# Nanobody designs against a bacterial phosphotyrosine protein phosphatase I domain-containing protein

Target sequence: MNLMLNGLTNSKDTFSIQSRWFSQGGYFPPFLIFMNALFICSRNQWRSPTAETVFRRYPNVQARSAGTSPNARHTVSINDIAWADKIFVMEQKHKSRLQAQFPRALQYKEMIVLDIPDDYRYMDEELIEILKESVEPYLSR

Starting nanobody, the binder (numbered sequentially along the chain): QVQLQESGGGLVQAGGSLRLSCAASGSISSNYSFTWYRQAPGKQREWVATMYPGDIPLYASSVEGRFTLSRDNAKNTVYLQMNSLKPEDTAVYYCNLRSPGDDYWGQGTQVTVSS

In silico complex, binder last:
């Protein structure tokens, strides 16, 4: 049984996305629900772009990544926060930085701390396995 | 030690196309990424697209589907093909080369999209 995105059951976008992509009566799983997952590290260079690339391949997941640093490849914005259903941060310090910058926008957002250190390059095989193990349980809840 | 040269900017009508080039001189390892940024007058610098090692591109949502990255490894050059251009794409476009410990910038190339 595929992971179900229970956090998206209240979203009109979930039903619209299913209708848009699978409206022609082909063979489609009846329970695909999109989740908007936002992945955060400091510079948005290695860890969070890897997560974005990995999880955007999942049929129920739309993925973006950003960084907390002003010098990040893509610095996180209020629009990114608003778009996200769940926010995955690589370390506790990233959660703290987001809460300091966006306290109201994050008041009702689920943030998960993955505890993945800055030891990996883009698409490192060990990083990919850690990300799958750490993130997949949350993609059905 | 590495120098980046952007080219290909100019004036184009809305709906038109331009191709930007970013050529890197010097010795560049295979672990770098090329990023395009743009900055319009009075606005903050905006991320546009990144080409990672292994030719894996990522795009900002504002340009996805209209802009395409490609690379010529023999020339150490990355291209940004910009189609269906809009006036809001008007900006100076900057190329950035980044790896652990390295952060190089070009001087920028102006793109102006008229209505």
């Amino acid at each position: 049984m595929n992971l179900m995105l229970n956090g998206l059951t209240n979203s009109k976008d979930t039903f619209s996305i299913q209708s848009r992509w699978f409206s022609q009566g082909g063979y489609f799983p009846p329970f695909l629900i999109f989740m908007n997952a936002l992945f955060i590290c400091s510079r948005n260079q290695w860890r969070s772009p890897t997560a974005e690339t990995v999880f955007r391949r999942y049929p129920n997941v739309q993925a973006r990544s950003a960084g907390t640093s002003p010098n990040a490849r893509h610095t996180v914005s209020i629009n990114d926060i608003a778009w996200a259903d769940k926010i995955f941060v690589m370390e506790q310090k990233h959660k703290s930085r987001l809460q300091a910058q966006f306290p109201r926008a994050l008041q009702y957002k689920e943030m998960i701390v993955l505890d993945i250190p800055d030891d990996y390059r883009y698409m490192d095989e060990e990083l990919i396995e850690i990300l799958k193990e750490s993130v997949e349980p949350y993609l059905s809840r | 030690q590495v120098q980046l040269q952007e080219s290909g900017g100019g004036l184009v009508q809305a709906g038109g196309s331009l191709r930007l080039s970013c050529a890197a001189s010097g010795s560049i390892s295979s672990n770098y990424s090329f990023t395009w940024y743009r900055q319009a007058p009075g606005k903050q610098r905006e991320w546009v697209a990144t080409m990672y090692p292994g030719d894996i591109p990522l795009y900002a949502s504002s340009v996805e589907g209209r802009f395409t990255l490609s690379r010529d490894n023999a020339k150490n050059t990355v291209y940004l093909q910009m189609n269906s251009l809009k006036p809001e794409d008007t900006a100076v476009y900057y190329c950035n080369l980044r790896s652990p410990g390295d952060d190089y910038w070009g001087q920028g190339t102006q793109v102006t999209v008229s209505s």

All structures and outcomes here were computed, not measured, and were judged at the predicted binding interface.

## Design 1

Three binder swaps came together: threonine 50 to tyrosine, tyrosine 52 to aspartate and serine 99 to tryptophan. In CDR2, Thr50 had rested against target Arg73, while Tyr52 hydrogen-bonded to Arg73 and the Gln45 backbone and lay among Trp46, Pro49, Arg73 and Tyr122. Ser99, in CDR3, had grazed target Trp46.

Predicted affinity annotation: a steep decline from the running best, the starting nanobody. No reliable pose emerged. Losing the well-connected Tyr52 ring was a plausible cause, though not an isolated one.

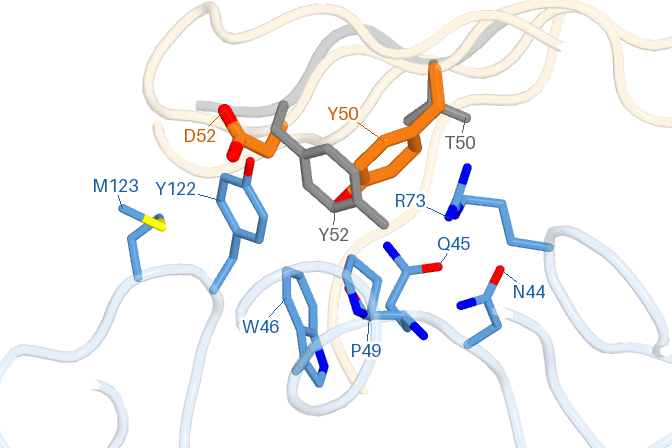
Tyrosine 52 to aspartate and threonine 50 to tyrosine, overlaid on the earlier pose, with old side chains gray, new ones orange and target residues, including Trp46, Arg73 and Tyr122, blue. In every panel, a dashed line is a polar contact in that particular model; the text goes by what most predictions agree on, which may be fewer bonds.

## Design 2

The swaps were proline 53 to glycine, isoleucine 56 to arginine and serine 99 to asparagine. Binder Ile56 had leaned on target Tyr122, which Pro53 only brushed, and Ser99 had grazed Trp46.

For predicted binding, the set was strongly detrimental. The binder could not be placed with confidence. Glycine may have loosened CDR2, or arginine may have suited a hydrophobic contact poorly.

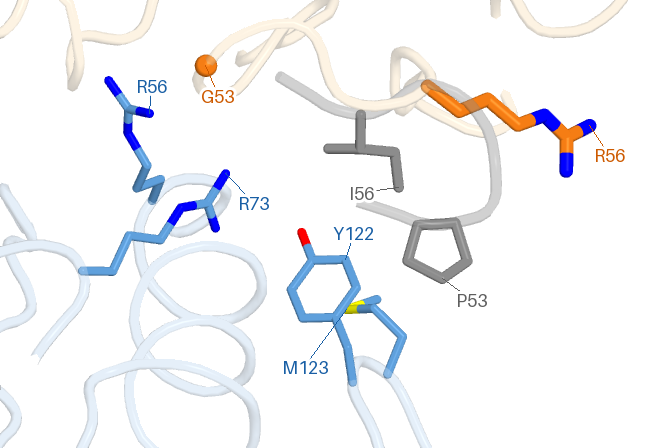
Isoleucine 56 to arginine and proline 53 to glycine, with target Arg56, Arg73, Tyr122 and Met123.

## Design 3

CDR2 received tyrosine 52 to isoleucine, proline 53 to arginine and isoleucine 56 to phenylalanine. All three old residues had reached target Tyr122, Pro53 only faintly, and Tyr52 had also bonded to Gln45 and Arg73.

Per the model, these swaps probably lowered affinity sharply. The pose was uncertain. Isoleucine has neither tyrosine's flat ring nor its hydroxyl, which may have contributed.

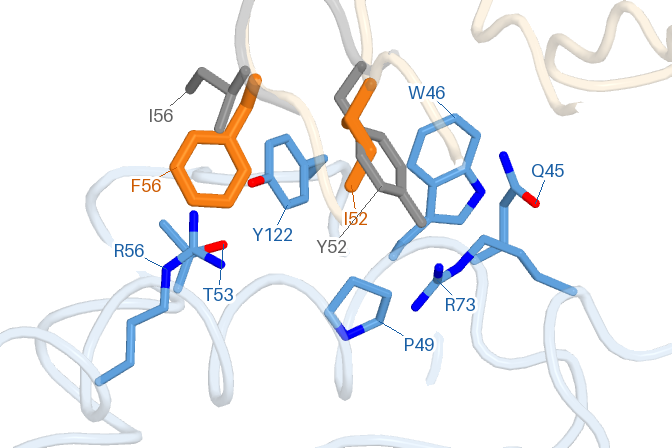
Tyrosine 52 to isoleucine and isoleucine 56 to phenylalanine on the earlier pose, with target Trp46, Arg73 and Tyr122.

## Design 4

This design combined threonine 50 to glutamine, leucine 58 to tyrosine and proline 100 to tryptophan. Binder Thr50 had touched target Arg73, Leu58 had touched Glu52, and Pro100 in CDR3 had sat against Trp46 and Arg121.

The model expected binding to fall a long way, and gave no dependable pose. Every swap enlarged a side chain already in contact, so crowding was a reasonable guess.

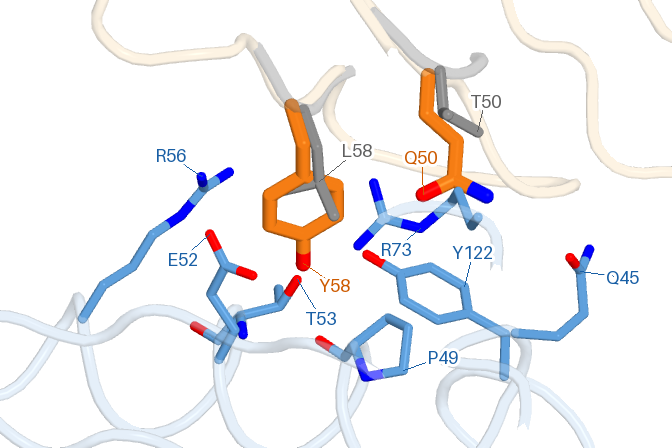
Leucine 58 to tyrosine and threonine 50 to glutamine on the earlier pose, with target Glu52, Arg73 and Tyr122.

## Design 5

The binder took asparagine 31 to arginine, threonine 50 to glutamine and proline 57 to aspartate. Asn31, in CDR1, had skimmed target Trp46 and Arg121. Thr50 had met Arg73, and Pro57 had just reached target Arg56.

Predicted affinity after these swaps: greatly reduced. No trustworthy complex formed. The new arginine might have repelled target Arg121, but the other swaps could equally have been responsible.

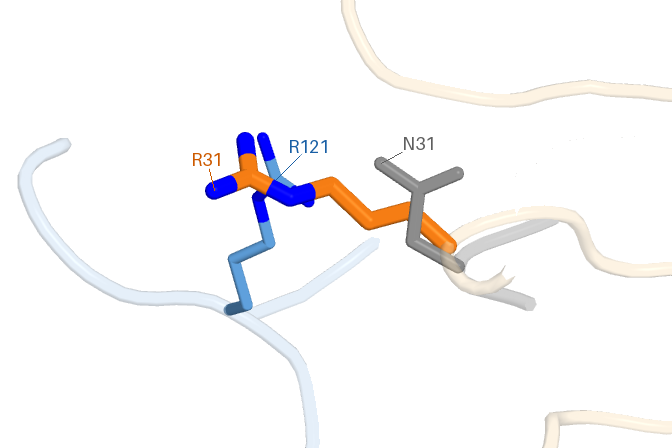
Asparagine 31 to arginine on the earlier pose, with target Arg121.

## Design 6

The only swap was glycine 54 to serine, at a CDR2 position that had no consistent contact with the target.

Predicted affinity annotation: a large decline from the running best. The pose was unresolved, and contacts did not explain why. Glycine allows backbone angles that other residues disfavor, so serine may have strained this loop, with Pro53 beside it.

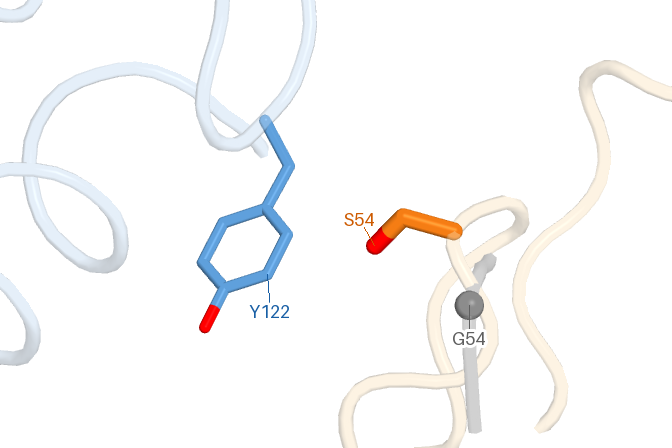
Glycine 54 to serine, with target Tyr122.

## Design 7

Serine 33 to tyrosine was paired with proline 100 to arginine. Binder Ser33, in CDR1, had hydrogen-bonded to target Gln45, and Pro100 had lain against Trp46 and Arg121.

For predicted binding, the pair was highly detrimental, leaving no credible pose. Tyrosine may have been too large for serine's place, or arginine unwelcome beside target Arg121.

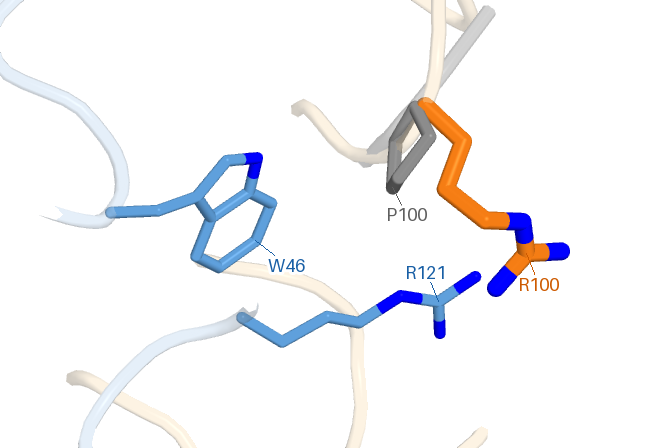
Proline 100 to arginine on the earlier pose, with target Trp46 and Arg121.

## Design 8

The swaps were threonine 35 to glutamate and proline 57 to lysine. Binder Thr35, in CDR1, had lightly touched target Arg73, as Pro57 had target Arg56.

Per the model, the pair probably weakened affinity severely. No placement was convincing. Glutamate may have been too long despite the attractive charge nearby, or lysine may have been repelled by Arg56.

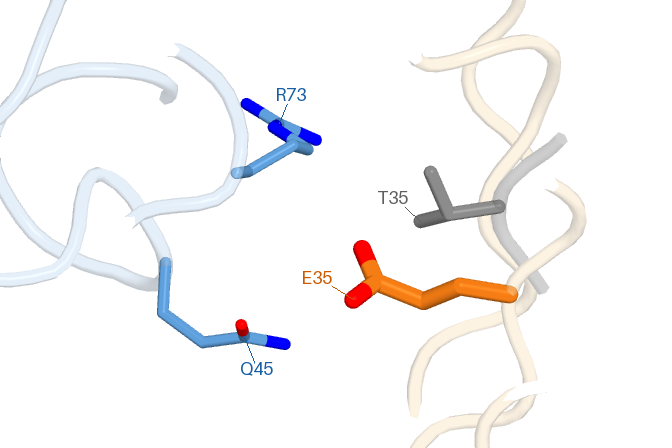
Threonine 35 to glutamate, with target Gln45 and Arg73.

## Design 9

Isoleucine 56 to phenylalanine came with arginine 98 to phenylalanine. Binder Ile56 had contacted target Tyr122, and Arg98, in CDR3, had run along Gln45.

The model expected binding to fall, and could not settle on a pose. Rigid rings may have fitted poorly at either site, and phenylalanine lacks arginine's capacity for side-chain hydrogen bonds.

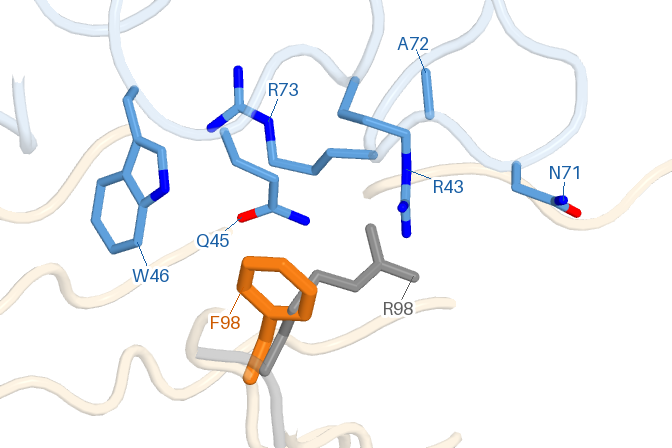
Arginine 98 to phenylalanine, with target Arg43, Gln45, Trp46 and Asn71.

## Design 10

Serine 99 to asparagine was tested alone. Binder Ser99 had made only glancing contact with target Trp46.

Predicted affinity after the swap: reduced, with no secure pose. So faint a contact explained little, though CDR3 may have preferred a small residue here. This swap could have contributed to the decline in design 2.

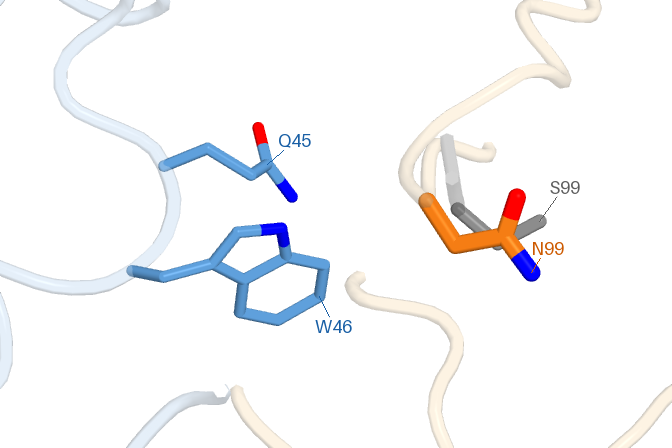
Serine 99 to asparagine, with target Gln45 and Trp46.

## Design 11

The swaps were serine 33 to aspartate, phenylalanine 34 to tryptophan and proline 57 to isoleucine. Binder Ser33 had hydrogen-bonded to target Gln45, Phe34 had no lasting target contact, and Pro57 had brushed Arg56.

Predicted affinity annotation: an improvement, and all three swaps entered the running best. Asp33 hydrogen-bonded to target Gln45 and Trp46 and formed a salt bridge with Arg121. Neither Trp34 nor Ile57 steadily touched the target.

The pose also shifted. The binder's Asn31 backbone bonded to target Arg121, its Arg45 bonded to Asn71, and its Leu58 met Tyr122. Binder Tyr37 lost its bond to the Arg73 backbone, Thr50 left Arg73, and Trp47 left His74. A short acid seemed well matched to Arg121 and the neighboring hydrogen-bond donors, but no variant separated its effect from the other swaps.

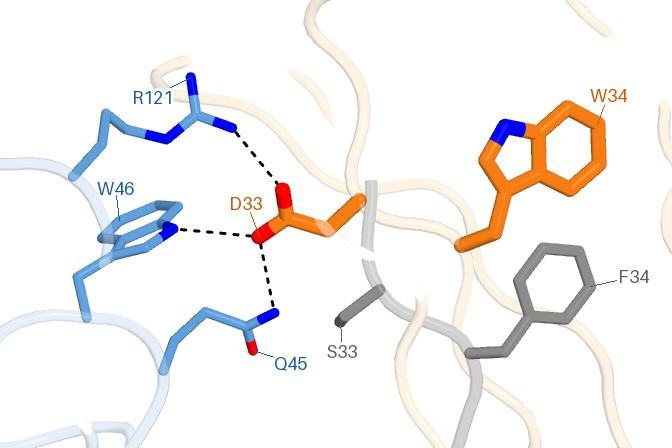
Serine 33 to aspartate and phenylalanine 34 to tryptophan, with target Gln45, Trp46 and Arg121.

## Design 12

The single swap was threonine 35 to serine. In the shifted pose, binder Thr35 had just grazed target Gln45.

For predicted binding, the swap was strongly beneficial, and it joined the running best. Ser35 grazed Gln45 too, so contacts did not account for the gain. Dropping a methyl group while keeping the hydroxyl may have eased local crowding, consistent with the decline when a design carried glutamate here.

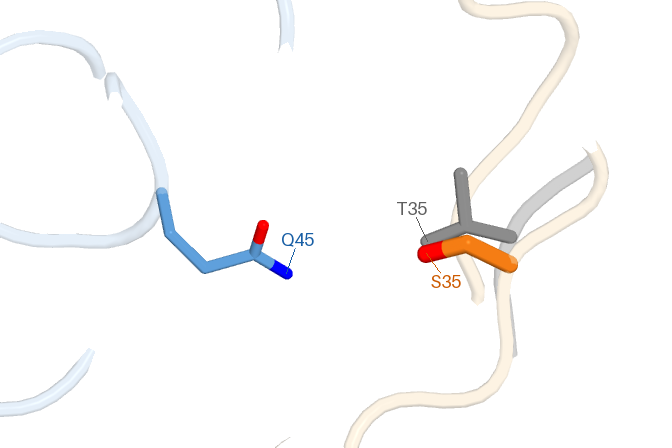
Threonine 35 to serine, with target Gln45.

## Design 13

Tyrosine 52 to glycine was combined with arginine 98 to phenylalanine. Binder Tyr52 had bonded to the target's Gln45 backbone and touched Tyr122. Arg98 had lain against Gln45 and Trp46 and hydrogen-bonded to Gln45 and the Asn71 backbone, although close to the like charge of Arg43.

Per the model, the pair probably cut affinity heavily. No reliable pose remained. Removing the hydrogen bonds of both side chains, along with the tyrosine ring, likely outweighed any relief from charge repulsion.

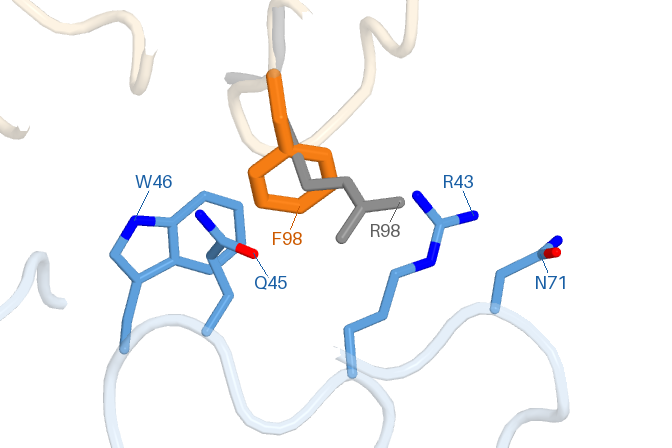
Arginine 98 to phenylalanine on the earlier pose, with target Arg43, Gln45, Trp46 and Asn71.

## Design 14

The binder took aspartate 33 to asparagine, serine 35 to proline and proline 100 to asparagine. Asp33 had engaged target Gln45, Trp46 and Arg121, Ser35 had skimmed Gln45, and Pro100 had rested on Arg121.

The model expected binding to fall steeply, and the placement was doubtful. Neutral asparagine could not keep the Asp33 salt bridge, but adding one proline and removing another might also have disturbed the backbone.

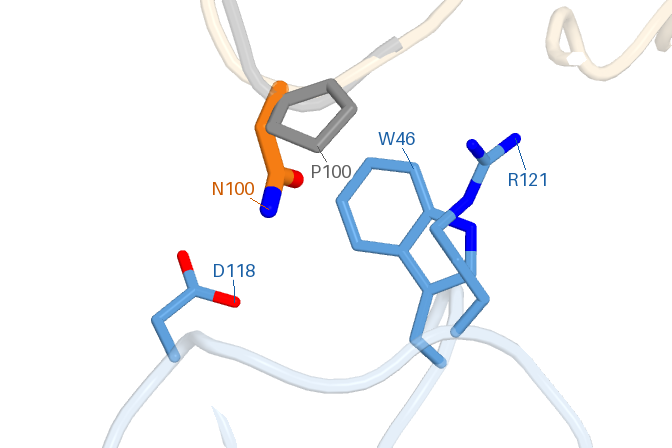
Proline 100 to asparagine on the earlier pose, with target Trp46, Asp118 and Arg121.

## Design 15

Adjacent CDR2 residues changed: proline 53 to serine and glycine 54 to serine. Binder Pro53 had faintly touched target Arg121, while Gly54 had no regular contact.

Predicted affinity after the pair: improved, and both were carried forward. The serines were no more engaged than their predecessors, but binder Ile56 gained contact with target Met123, and the Ser99 backbone bonded to Arg43. The benefit was therefore probably indirect. Ser54 had been costly alone in design 6, so replacing the neighboring proline, or the swaps adopted since, may have accommodated it.

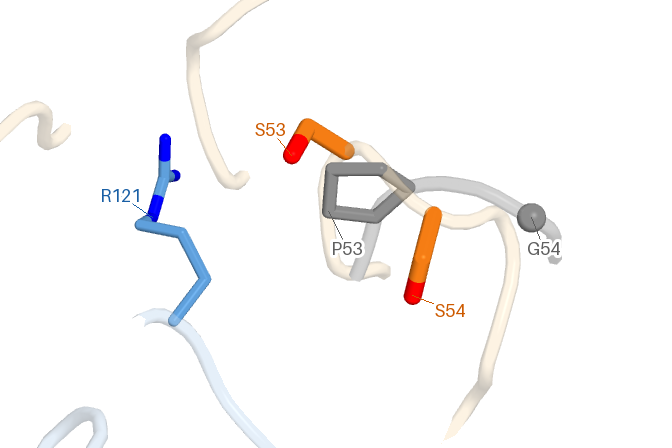
Proline 53 to serine and glycine 54 to serine, with target Arg121.

## Design 16

The swap was aspartate 102 to glutamate. Binder Asp102, in CDR3, had only marginal contact with target Arg43.

Predicted affinity annotation: a large decline from the running best, without a dependable pose. The charge was preserved, and contacts offered no explanation. The shorter acid may have helped shape CDR3.

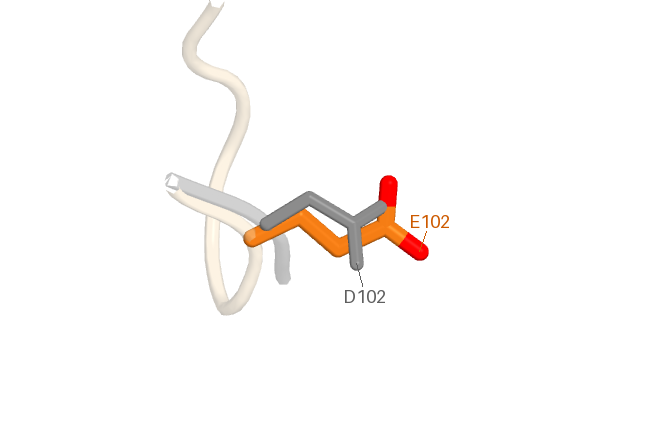
Aspartate 102 to glutamate on the earlier pose, with no target residue close enough to draw.

## Design 17

The swap was isoleucine 56 to leucine. Binder Ile56 had nestled against target Tyr122 and Met123.

For predicted binding, the swap was roughly neutral, and the running best kept isoleucine. Leu56 held both contacts, as suited a similarly sized aliphatic residue. Binder Asp103 gained a salt bridge with target Arg43, while Arg98 lost its packing against Gln45 and its bond to the Asn71 backbone, and Ser99 lost its backbone bond to Arg43. These changes may have offset one another.

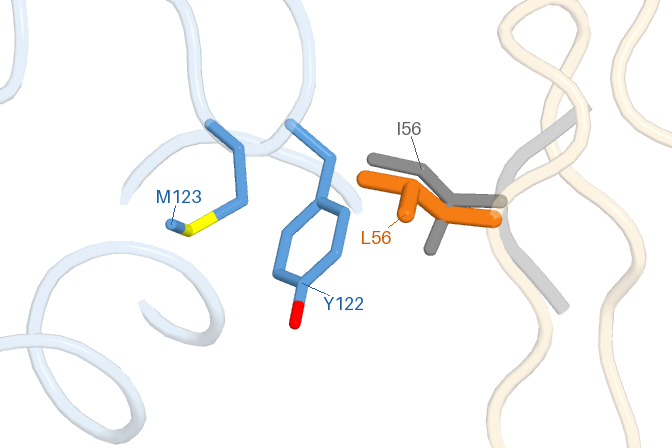
Isoleucine 56 to leucine, with target Tyr122 and Met123.

## The overall best design

Design 15 was best overall, with a confidently modelled interface and far better predicted binding than the start. It carried Asp33, Trp34, Ser35, Ser53, Ser54 and Ile57.

Final sequence: QVQLQESGGGLVQAGGSLRLSCAASGSISSNYDWSWYRQAPGKQREWVATMYSSDIILYASSVEGRFTLSRDNAKNTVYLQMNSLKPEDTAVYYCNLRSPGDDYWGQGTQVTVSS

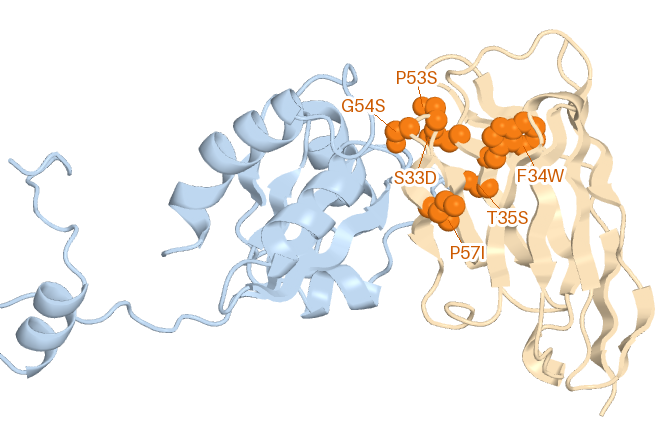
The whole final complex, with the target pale blue, the binder pale orange and side chains that differ from the start as orange spheres.

## What this target wants from a binder

The predictions favored a binder that engaged arginine-rich target loops with both hydrogen bonds and packing. At binder position 33, they favored a short acid reaching Gln45, Trp46 and Arg121, supported by the binder's Asn31 backbone. Position 52 suited tyrosine, which bonded to the Gln45 backbone and lay against Trp46 and Tyr122. Aliphatic residues at 56 and 58 covered Tyr122, with either isoleucine or leucine at 56 also reaching Met123.

In CDR3, the favored Arg98 lay along target Arg43, Gln45 and Trp46 and bonded to Gln45 and Asn71. The backbones of binder Ser99 and Pro100 bonded to Arg43, with the proline against Trp46. From the framework, Tyr37 and Trp47 flanked target Arg73, and Arg45 bonded to the Ala72 backbone.

Residues with little contact mattered too. The predictions favored a small serine at 35, and serines at 53 and 54 together. They disfavored asparagine at 99, glutamate at 102 and, in the starting loop, serine at 54 alone. Designs that replaced Tyr52, Arg98 or Pro100, enlarged Thr50, or put new positive charges near target arginines also declined, but always with other swaps present, so those cautions were less certain.